# Design review: a nanobody against a bacterial DUF503 domain-containing protein

The target was a DUF503 domain-containing protein from bacteria.

Target sequence: MIIGLRTVELFIPHAQSLKEKRQVLRRIKDRVKSKLNVSYSEIDHQDKWQRSCLGFVTIANRRVDIDRRLDSIIRIIEADDRVVVVEMEQEYL

Starting nanobody, numbered sequentially along its chain: QVKLEESGGGLVQAGGSLRLSCAASGRTISNFNVGWFRQTPGKERELVAAIRWINGRPHYADSVKGRFTISRDNAKSTVYLQMNSLKPEDTAVYYCAAFSSSDRKSYWGPGTQVTVSS

Structure prediction before any mutation:
Amino acid sequence: MIIGLRTVELFIPHAQSLKEKRQVLRRIKDRVKSKLNVSYSEIDHQDKWQRSCLGFVTIANRRVDIDRRLDSIIRIIEADDRVVVVEMEQEYL
Amino acid sequence: QVKLEESGGGLVQAGGSLRLSCAASGRTISNFNVGWFRQTPGKERELVAAIRWINGRPHYADSVKGRFTISRDNAKSTVYLQMNSLKPEDTAVYYCAAFSSSDRKSYWGPGTQVTVSS
């Protein structure tokens, strides 16, 4: 059993309030949740309009299954024109 | 492995212009998001501008929009930041960073100093 953790740093260049940022993040969360079995949370920059750090966690028996699942999240995020991915890390637990 | 190196920093008077370059070696970065960050003393590193690999669209922080332009030359594996109408507030160390989803990591350059005198 392996736990995969991915952190993703985002830039949200057009957000003009925390409310607008939360709407962008909610759209990403809904798309990820509808397609993938992962847990998600904003883990940093909660007080900033144009930045966010998202944490995603999932569990599988093989690293390749974790990688495939977490890579699908990045594709979903990069398809959203309102955000830019600027940093990413991954750990296995 | 990708190595990034910034150049073009220096001292300039307010109202002036500088062009920063971020050259990549080792591998092409045509499929990387590339961003320019800056850090002033006593503050967190902030994103200034970024360009998405997937559609080539540039994005800017509000503080530099209309003054700075990010561009990419994939043939030279180089990303530029054209900085016009510089202000003393733009004084910082400027870092280039490139993100690859296939590598699942970001690469950072060592930074270049930009100083804008009044």
């Amino acid at each position: 059993m392996i736990i995969g953790l991915r952190t993703v740093e985002l830039f949200i260049p057009h957000a003009q309030s925390l409310k607008e940022k939360r709407q962008v993040l909610r759209r990403i969360k809904d798309r990820v949740k509808s397609k993938l079995n992962v847990s998600y949370s904003e883990i940093d920059h909660q007080d900033k309009w144009q930045r966010s750090c998202l944490g995603f966690v999932t569990i599988a028996n093989r690293r390749v299954d974790i990688d495939r699942r977490l890579d699908s999240i990045i594709r979903i995020i990069e398809a959203d024109d309102r955000v830019v991915v600027v940093e990413m890390e991954q750990e296995y637990l | 492995q990708v190595k990034l190196e910034e150049s073009g920093g220096g001292l300039v008077q307010a109202g002036g212009s500088l062009r920063l370059s971020c050259a990549a070696s080792g591998r092409t970065i045509s499929n990387f998001n590339v961003g320019w960050f800056r850090q002033t003393p006593g503050k967190e590193r902030e994103l200034v501008a970024a360009i998405r690999w997937i559609n080539g669209r540039p994005h800017y922080a509000d503080s530099v929009k209309g003054r700075f332009t990010i561009s990419r030359d994939n043939a030279k594996s180089t990303v530029y930041l054209q900085m016009n109408s510089l202000k003393p507030e733009d004084t910082a160390v400027y870092y280039c960073a490139a993100f690859s989803s296939s590598d699942r990591k970001s690469y950072w350059g060592p930074g270049t100093q930009v100083t804008v005198s009044s």

All structures and binding effects described here were predicted by computation, and none was measured.

## CDR2 and the neighbouring CDR1

Step 1 made the change N55D in the binder's CDR2, and computed binding went up. Asn55 had donated a hydrogen bond to the target's Asp81, whereas Asp55 only grazed it, and the binder's Ile54 came to rest against the target's Glu78. Replacing a hydrogen bond with a pair of nearby acids would not usually help, so the benefit may have come from a shift in the loop. This design became the template, the base for further changes.

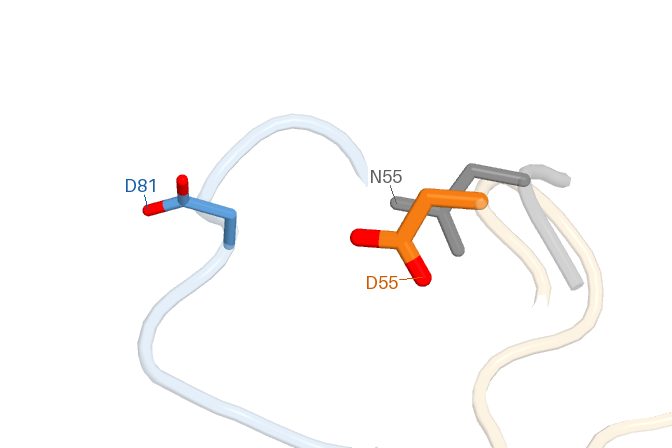
N55D beside the target's Asp81, with the old side chain in gray, the new one in orange and the target in blue. Throughout, dashed lines are the polar contacts of just the one model drawn; the discussion ignores those that don't recur across predictions.

Step 2 combined N33H in CDR1 with K105A in CDR3, and the modelled interface deteriorated sharply. In the template, Asn33 lay against the target's Val84 and hydrogen-bonded to the backbone of Val85, while Lys105 only brushed the target's Met88. The variant could not be placed reliably and was dropped. Asn33 had more to lose, but this step could not separate the two changes.

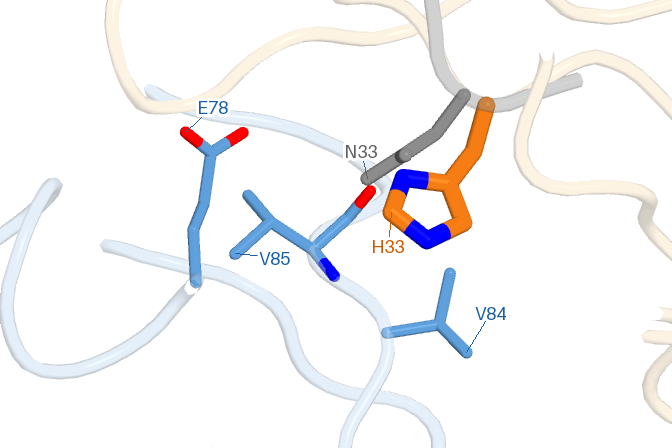
N33H, laid onto the earlier design's pose, near the target's Glu78, Val84 and Val85.

Step 3 tried N33D alone, which greatly underperformed the template in silico. No dependable binding geometry emerged. Aspartate is nearly the same shape as asparagine, but its side chain cannot donate a hydrogen bond. It plausibly lost the link to the target's Val85 backbone while bringing a negative charge near Glu78.

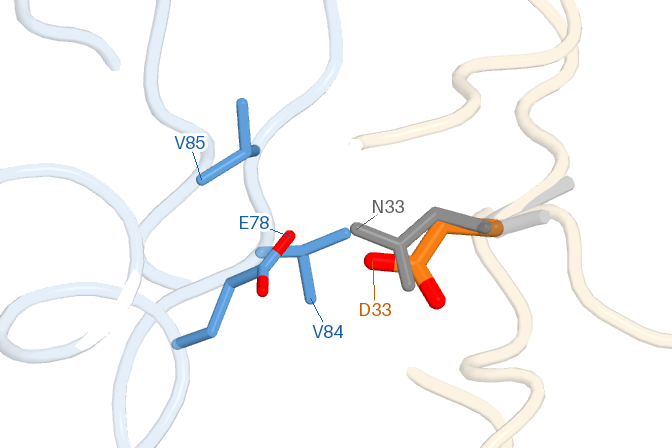
N33D with the target's Glu78, Val84 and Val85.

Step 4 paired I54R with S101G, and computed binding stayed about level. Arg54 leaned on the target's Glu78 as isoleucine had, without forming a salt bridge. Ser101 had skimmed the target's Ile74, Glu78 and Met88, and glycine stayed near only Met88. The binder's Trp53 also lost its hydrogen bond to Glu78. Neither change was kept.

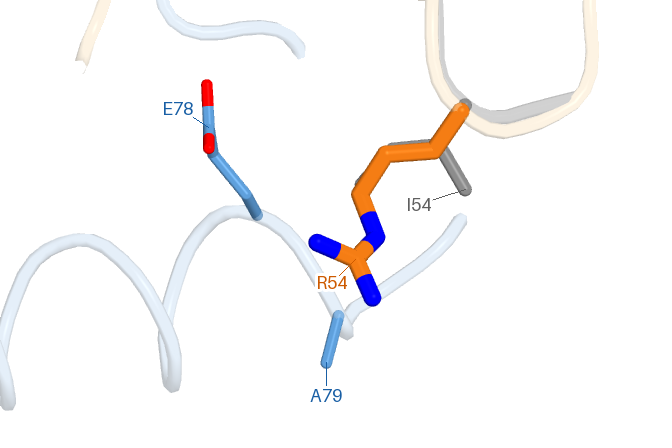
I54R next to the target's Glu78 and Ala79.

With W53Y in step 5, the modelled interaction was essentially unchanged. The tryptophan had hydrogen-bonded to the target's Glu78, which tyrosine scarcely reached. As in step 4, losing this bond carried no evident net cost, suggesting that it contributed little. The template retained Trp53.

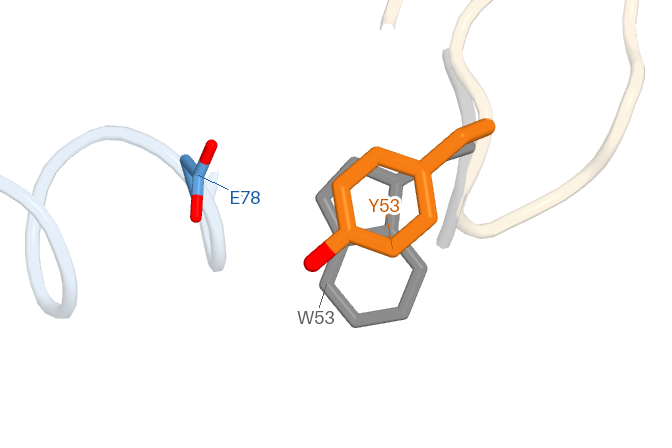
W53Y beside the target's Glu78.

## CDR3 and CDR2 around the target's Glu78

Step 6 introduced S101A and K105R in CDR3, and the modelled interaction got stronger. Before and after, position 101 made only glancing contact with the target's Ile74, Glu78 and Met88, as did position 105 with Met88. The contacts therefore did not explain the gain, and neither change could be credited alone. Both joined N55D in the template.

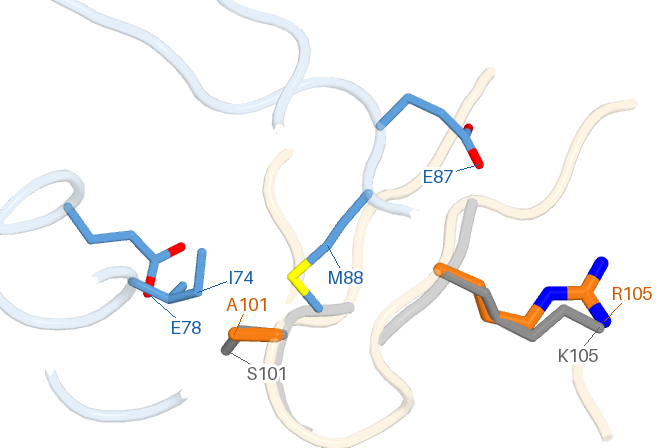
S101A and K105R with the target's Ile74, Glu78, Glu87 and Met88.

Step 7, R52H with I54L, left the nanobody far less likely to bind, by the model. Arg52 had hydrogen-bonded to the backbone of the target's Glu78 and stretched across Asp81 and Val84, while Ile54 had rested on that same glutamate. The variant had no trustworthy placement. Histidine may have been too short to replace arginine, although the leucine could also have contributed.

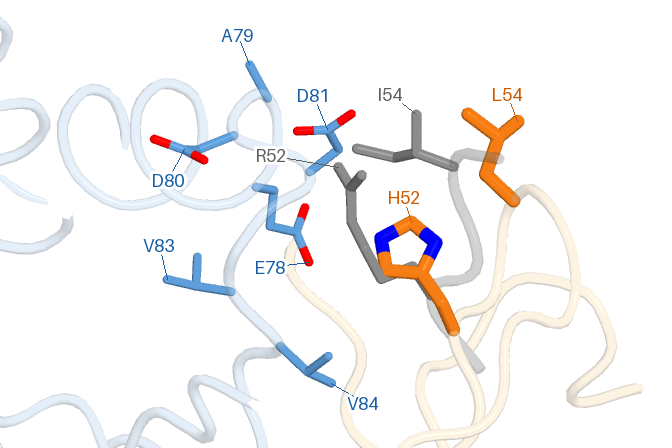
R52H and I54L near the target's Glu78, Asp81 and Val84.

In step 8, I54K and H59K together sent computed binding down. Lys54 kept the contact with the target's Glu78. His59 had sat against the target's Pro13 and Val84; lysine kept Pro13, gave up Val84 and hydrogen-bonded to the Asp81 backbone. Elsewhere in the binder, Asn33 gained a hydrogen bond to Glu78 as Trp53 lost its own. The new polar contacts may not have repaid the loss of a ring against a nonpolar patch, and the pair was discarded.

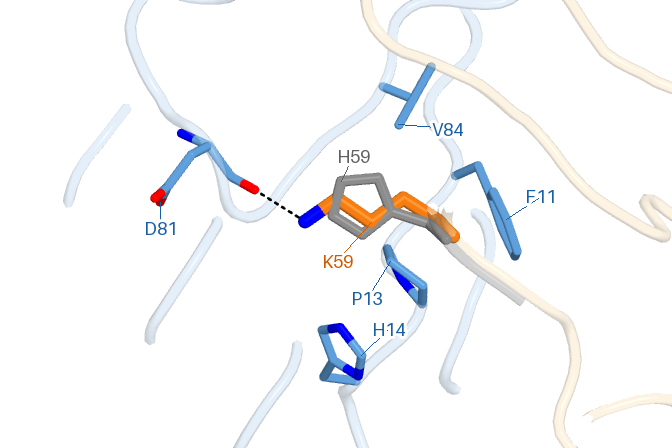
H59K among the target's Phe11, Pro13, His14, Asp81 and Val84.

Step 9 brought in R52V and S106F, and the modelled interaction became much weaker. The complex was too uncertain for new contacts to be read. Valine could not supply the hydrogen bond that Arg52 had made to the target's Glu78 backbone. Ser106 had bonded to the backbone of the target's Val86, where phenylalanine offered bulk and no hydroxyl. Either substitution might have been responsible.

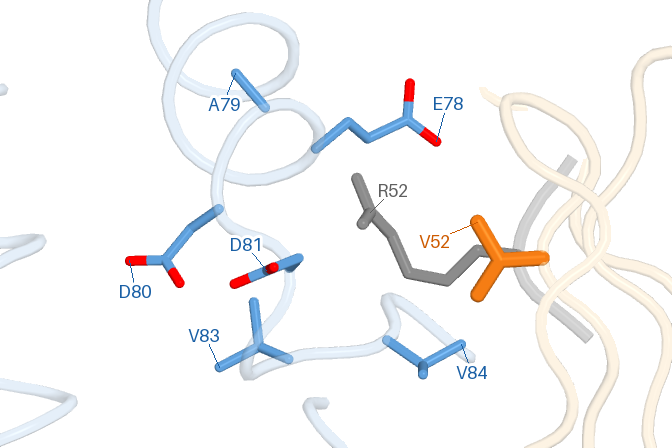
R52V, overlaid on the earlier design's pose, with the target's Glu78, Asp81 and Val84.

## The target's Val84 to Gln90 strand and its surroundings

Step 10 tested R104N in CDR3, and computed binding fell steeply. Arg104 had formed a salt bridge with the target's Asp71 and lain against Asp67 and Met88, despite the like charge of the target's Arg6 nearby. With asparagine, no convincing complex was predicted. A short, neutral side chain presumably could not engage the acidic helix in the same way.

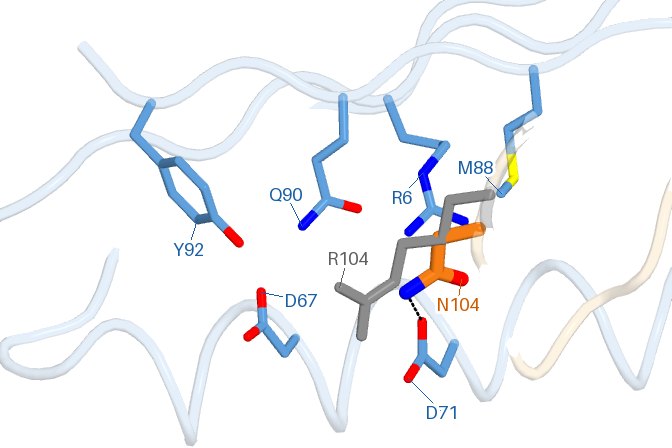
R104N with the target's Arg6, Asp67, Asp71, Met88 and Gln90.

Step 11 combined N33F and H59F, a pair that underperformed in silico by a wide margin. The template's Asn33 had bonded to the target's Val85 backbone, and its His59 had covered the target's Pro13 and Val84. The variant's position was unresolved. Losing the Asn33 amide would fit steps 2 and 3, so the result said little about whether position 59 could accept phenylalanine.

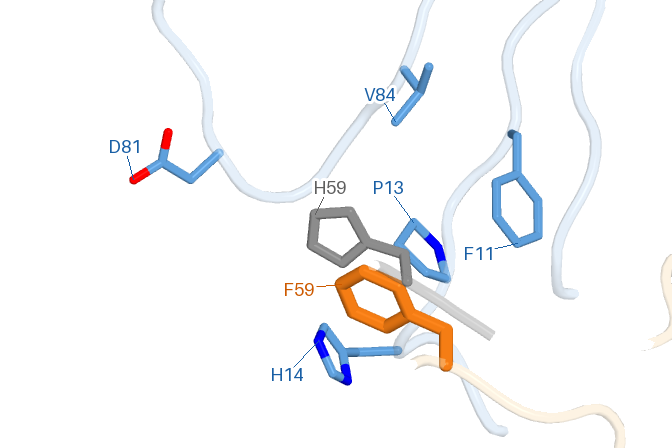
H59F near the target's Phe11, Pro13 and Val84.

After F99W and S106D in step 12, the modelled interface deteriorated severely. Phe99 had lain along the target's strand from Val85 to Met88, and Ser106 had bonded to that strand's backbone at Val86. No reliable arrangement was found for the variant. Tryptophan may have crowded the strand, and aspartate would have replaced a hydrogen-bond donor with a negative charge near the target's Glu87.

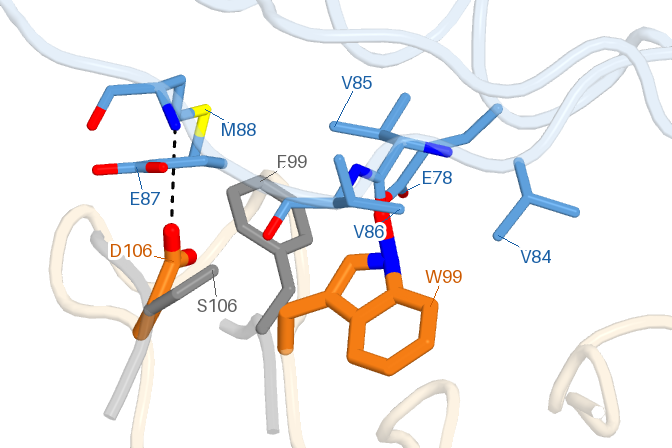
F99W and S106D beside the target's Glu78 and Val84 to Met88.

Step 13 tested F99V, and computed binding rose greatly. Valine touched the same target residues as phenylalanine: Val85, Val86, Glu87 and Met88. The differences lay elsewhere. The binder's Leu47 now met the target's Val86, while Arg104 settled against the target's Arg6 and formed a backbone-to-backbone hydrogen bond with Gln90. In exchange, the binder's Asn33, Arg45 and Arg104 lost contacts with the target's Val84, Arg51 and Met88, respectively.

A reasonable inference is that the smaller side chain, which also favors an extended backbone, let CDR3 pair more closely with the target's strand. F99V entered the template.

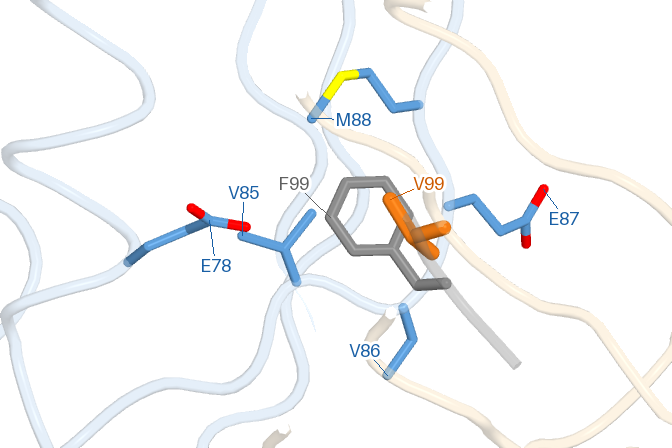
F99V beside the target's Glu78 and Val85 to Met88.

Step 14 applied V99F and R105K, restoring two starting residues, and the modelled interaction weakened greatly. Phe99 covered the same stretch of strand, and position 105 remained peripheral. The contacts surrendered in step 13 returned, but the main-chain hydrogen bonds from the binder's Arg104 and Ser106 to the target's Gln90 and Met88 disappeared. This supported the link between Val99 and strand pairing, though R105K may have shared in the loss. The template stayed as it was.

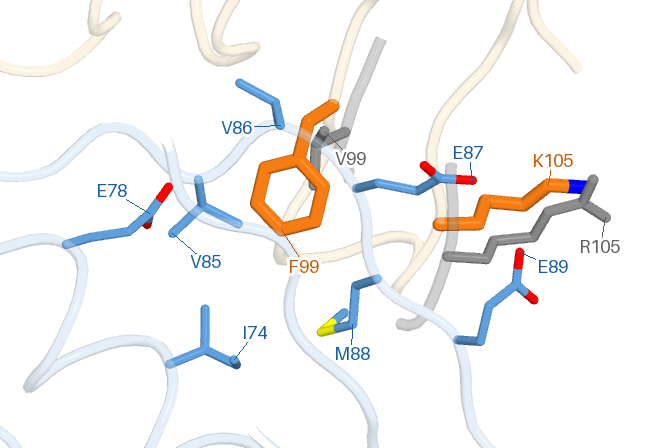
V99F and R105K with the target's Ile74, Glu78 and Val85 to Glu89.

## Polar contacts along the target's helix and strand

With R104L in step 15, the design became much less likely to bind, by the model. In this template, Arg104 formed salt bridges with the target's Asp67 and Asp71, lay against Arg6 and Gln90, and paired with the Gln90 backbone. Leucine merely rested on Asp71. The binder's Asn33 regained the target's Val84, while its Ile54 left Glu78. Even the main-chain bond at position 104 vanished, suggesting that the arginine side chain helped hold the loop in place.

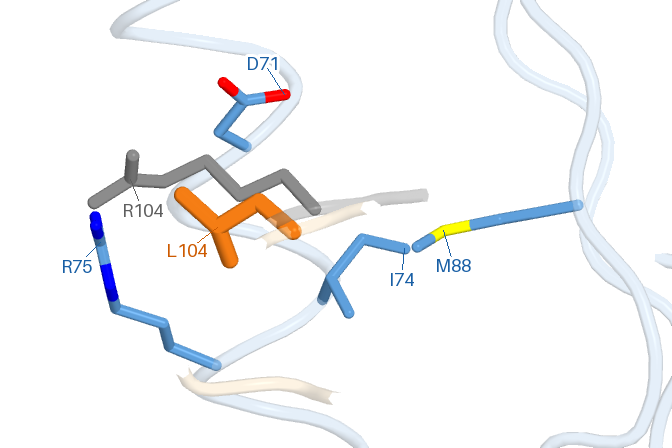
R104L, with the old binder laid onto the new pose, near the target's Asp71, Ile74, Arg75 and Met88.

Step 16 coupled R57D with R104Q, and computed binding dropped a long way. Arg57 had only skirted the target's Asp81, and Asp57 made no persistent contact. Gln104 hydrogen-bonded to the target's Arg6 and touched Asp71, but the salt bridges were gone. Among other shifts, the binder's Ser106 lost its backbone pairing with the target's Met88. Read alongside steps 10 and 15, this suggested that reaching the aspartates mattered more than relieving repulsion from Arg6, although R57D was never tested alone.

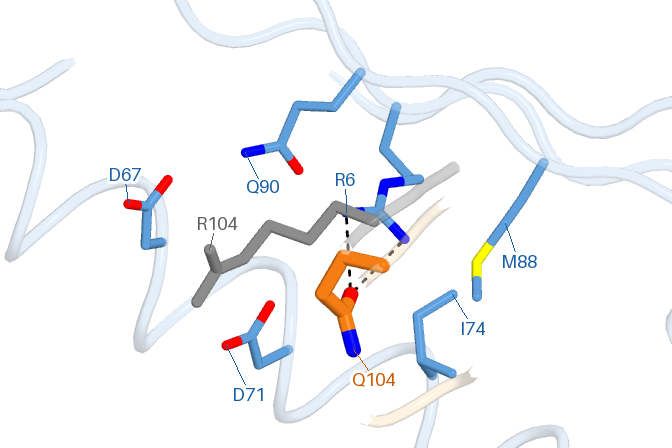
R104Q among the target's Arg6, Asp67, Asp71, Met88 and Gln90.

Step 17, N33I, heavily underperformed the template in silico. Asn33 had still been bonded to the target's Val85 backbone, and the isoleucine variant could not be positioned with any certainty. Although the target presented a row of valines here, the useful partner for position 33 seemed to be their polar main chain.

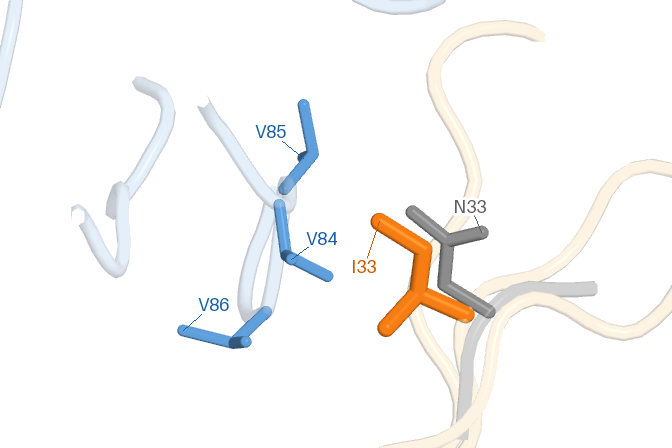
N33I, superposed on the earlier design's pose, with the target's Val84, Val85 and Val86.

Step 18 tried R52L, and the modelled interaction got weaker. Leucine preserved the contact with the target's Val84 but lost Asp81 and the hydrogen bond to the Glu78 backbone. The binder's Ile54 and Val99 also parted from the target's Glu78 and Val85, respectively. Leucine apparently replaced part of arginine's nonpolar contact and none of its polar role. The decline was milder than in steps 7 and 9, but those carried second changes on an earlier template. Arg52 was retained.

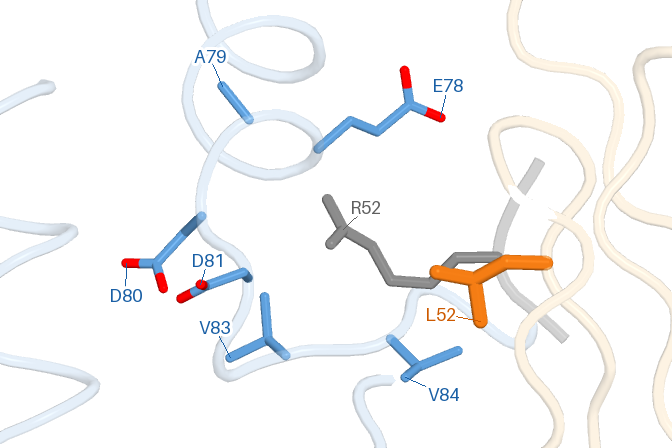
R52L near the target's Glu78, Asp81 and Val84.

## The interface as a whole

The best design was the template from step 13, carrying N55D, F99V, S101A and K105R. It far outperformed the starting nanobody in silico, and its interface was predicted with confidence.

Final sequence: QVKLEESGGGLVQAGGSLRLSCAASGRTISNFNVGWFRQTPGKERELVAAIRWIDGRPHYADSVKGRFTISRDNAKSTVYLQMNSLKPEDTAVYYCAAVSASDRRSYWGPGTQVTVSS

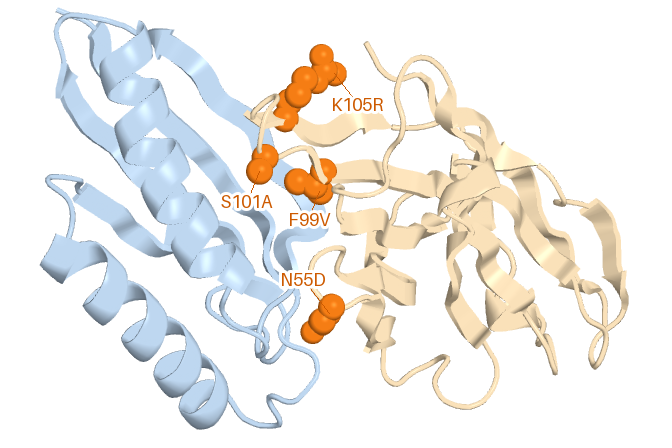
The final complex, with the target in pale blue, the binder in pale orange and the side chains that differ from the start as orange spheres.

The predictions favored a binder whose CDR3 paired with the target's strand, through backbone hydrogen bonds from Ser106 and Arg104 to the target's Met88 and Gln90. Compact valine suited binder position 99 much better than phenylalanine. Serine remained the cautious choice at 106, where replacements were tried only alongside other changes.

They also favored specific polar side chains on the binder: Asn33 for the target's Val85 backbone, Arg52 for its Glu78 backbone, and the long, positive Arg104 for its Asp67 and Asp71. Every variant that replaced one of these lowered computed binding. His59 covered the target's Phe11, Pro13 and Val84, though its contribution was never isolated. The binder's framework residues Phe37, Leu47 and Trp108 added packing, and its Glu44 formed a salt bridge with the target's Lys48, but none of these was varied.

Binder positions 53, 54, 55, 101 and 105 appeared more tolerant. By the model, the things to avoid were aromatic bulk at 99, a neutral residue at 104, a shorter side chain at 52, and an acidic, aromatic or hydrophobic replacement at 33.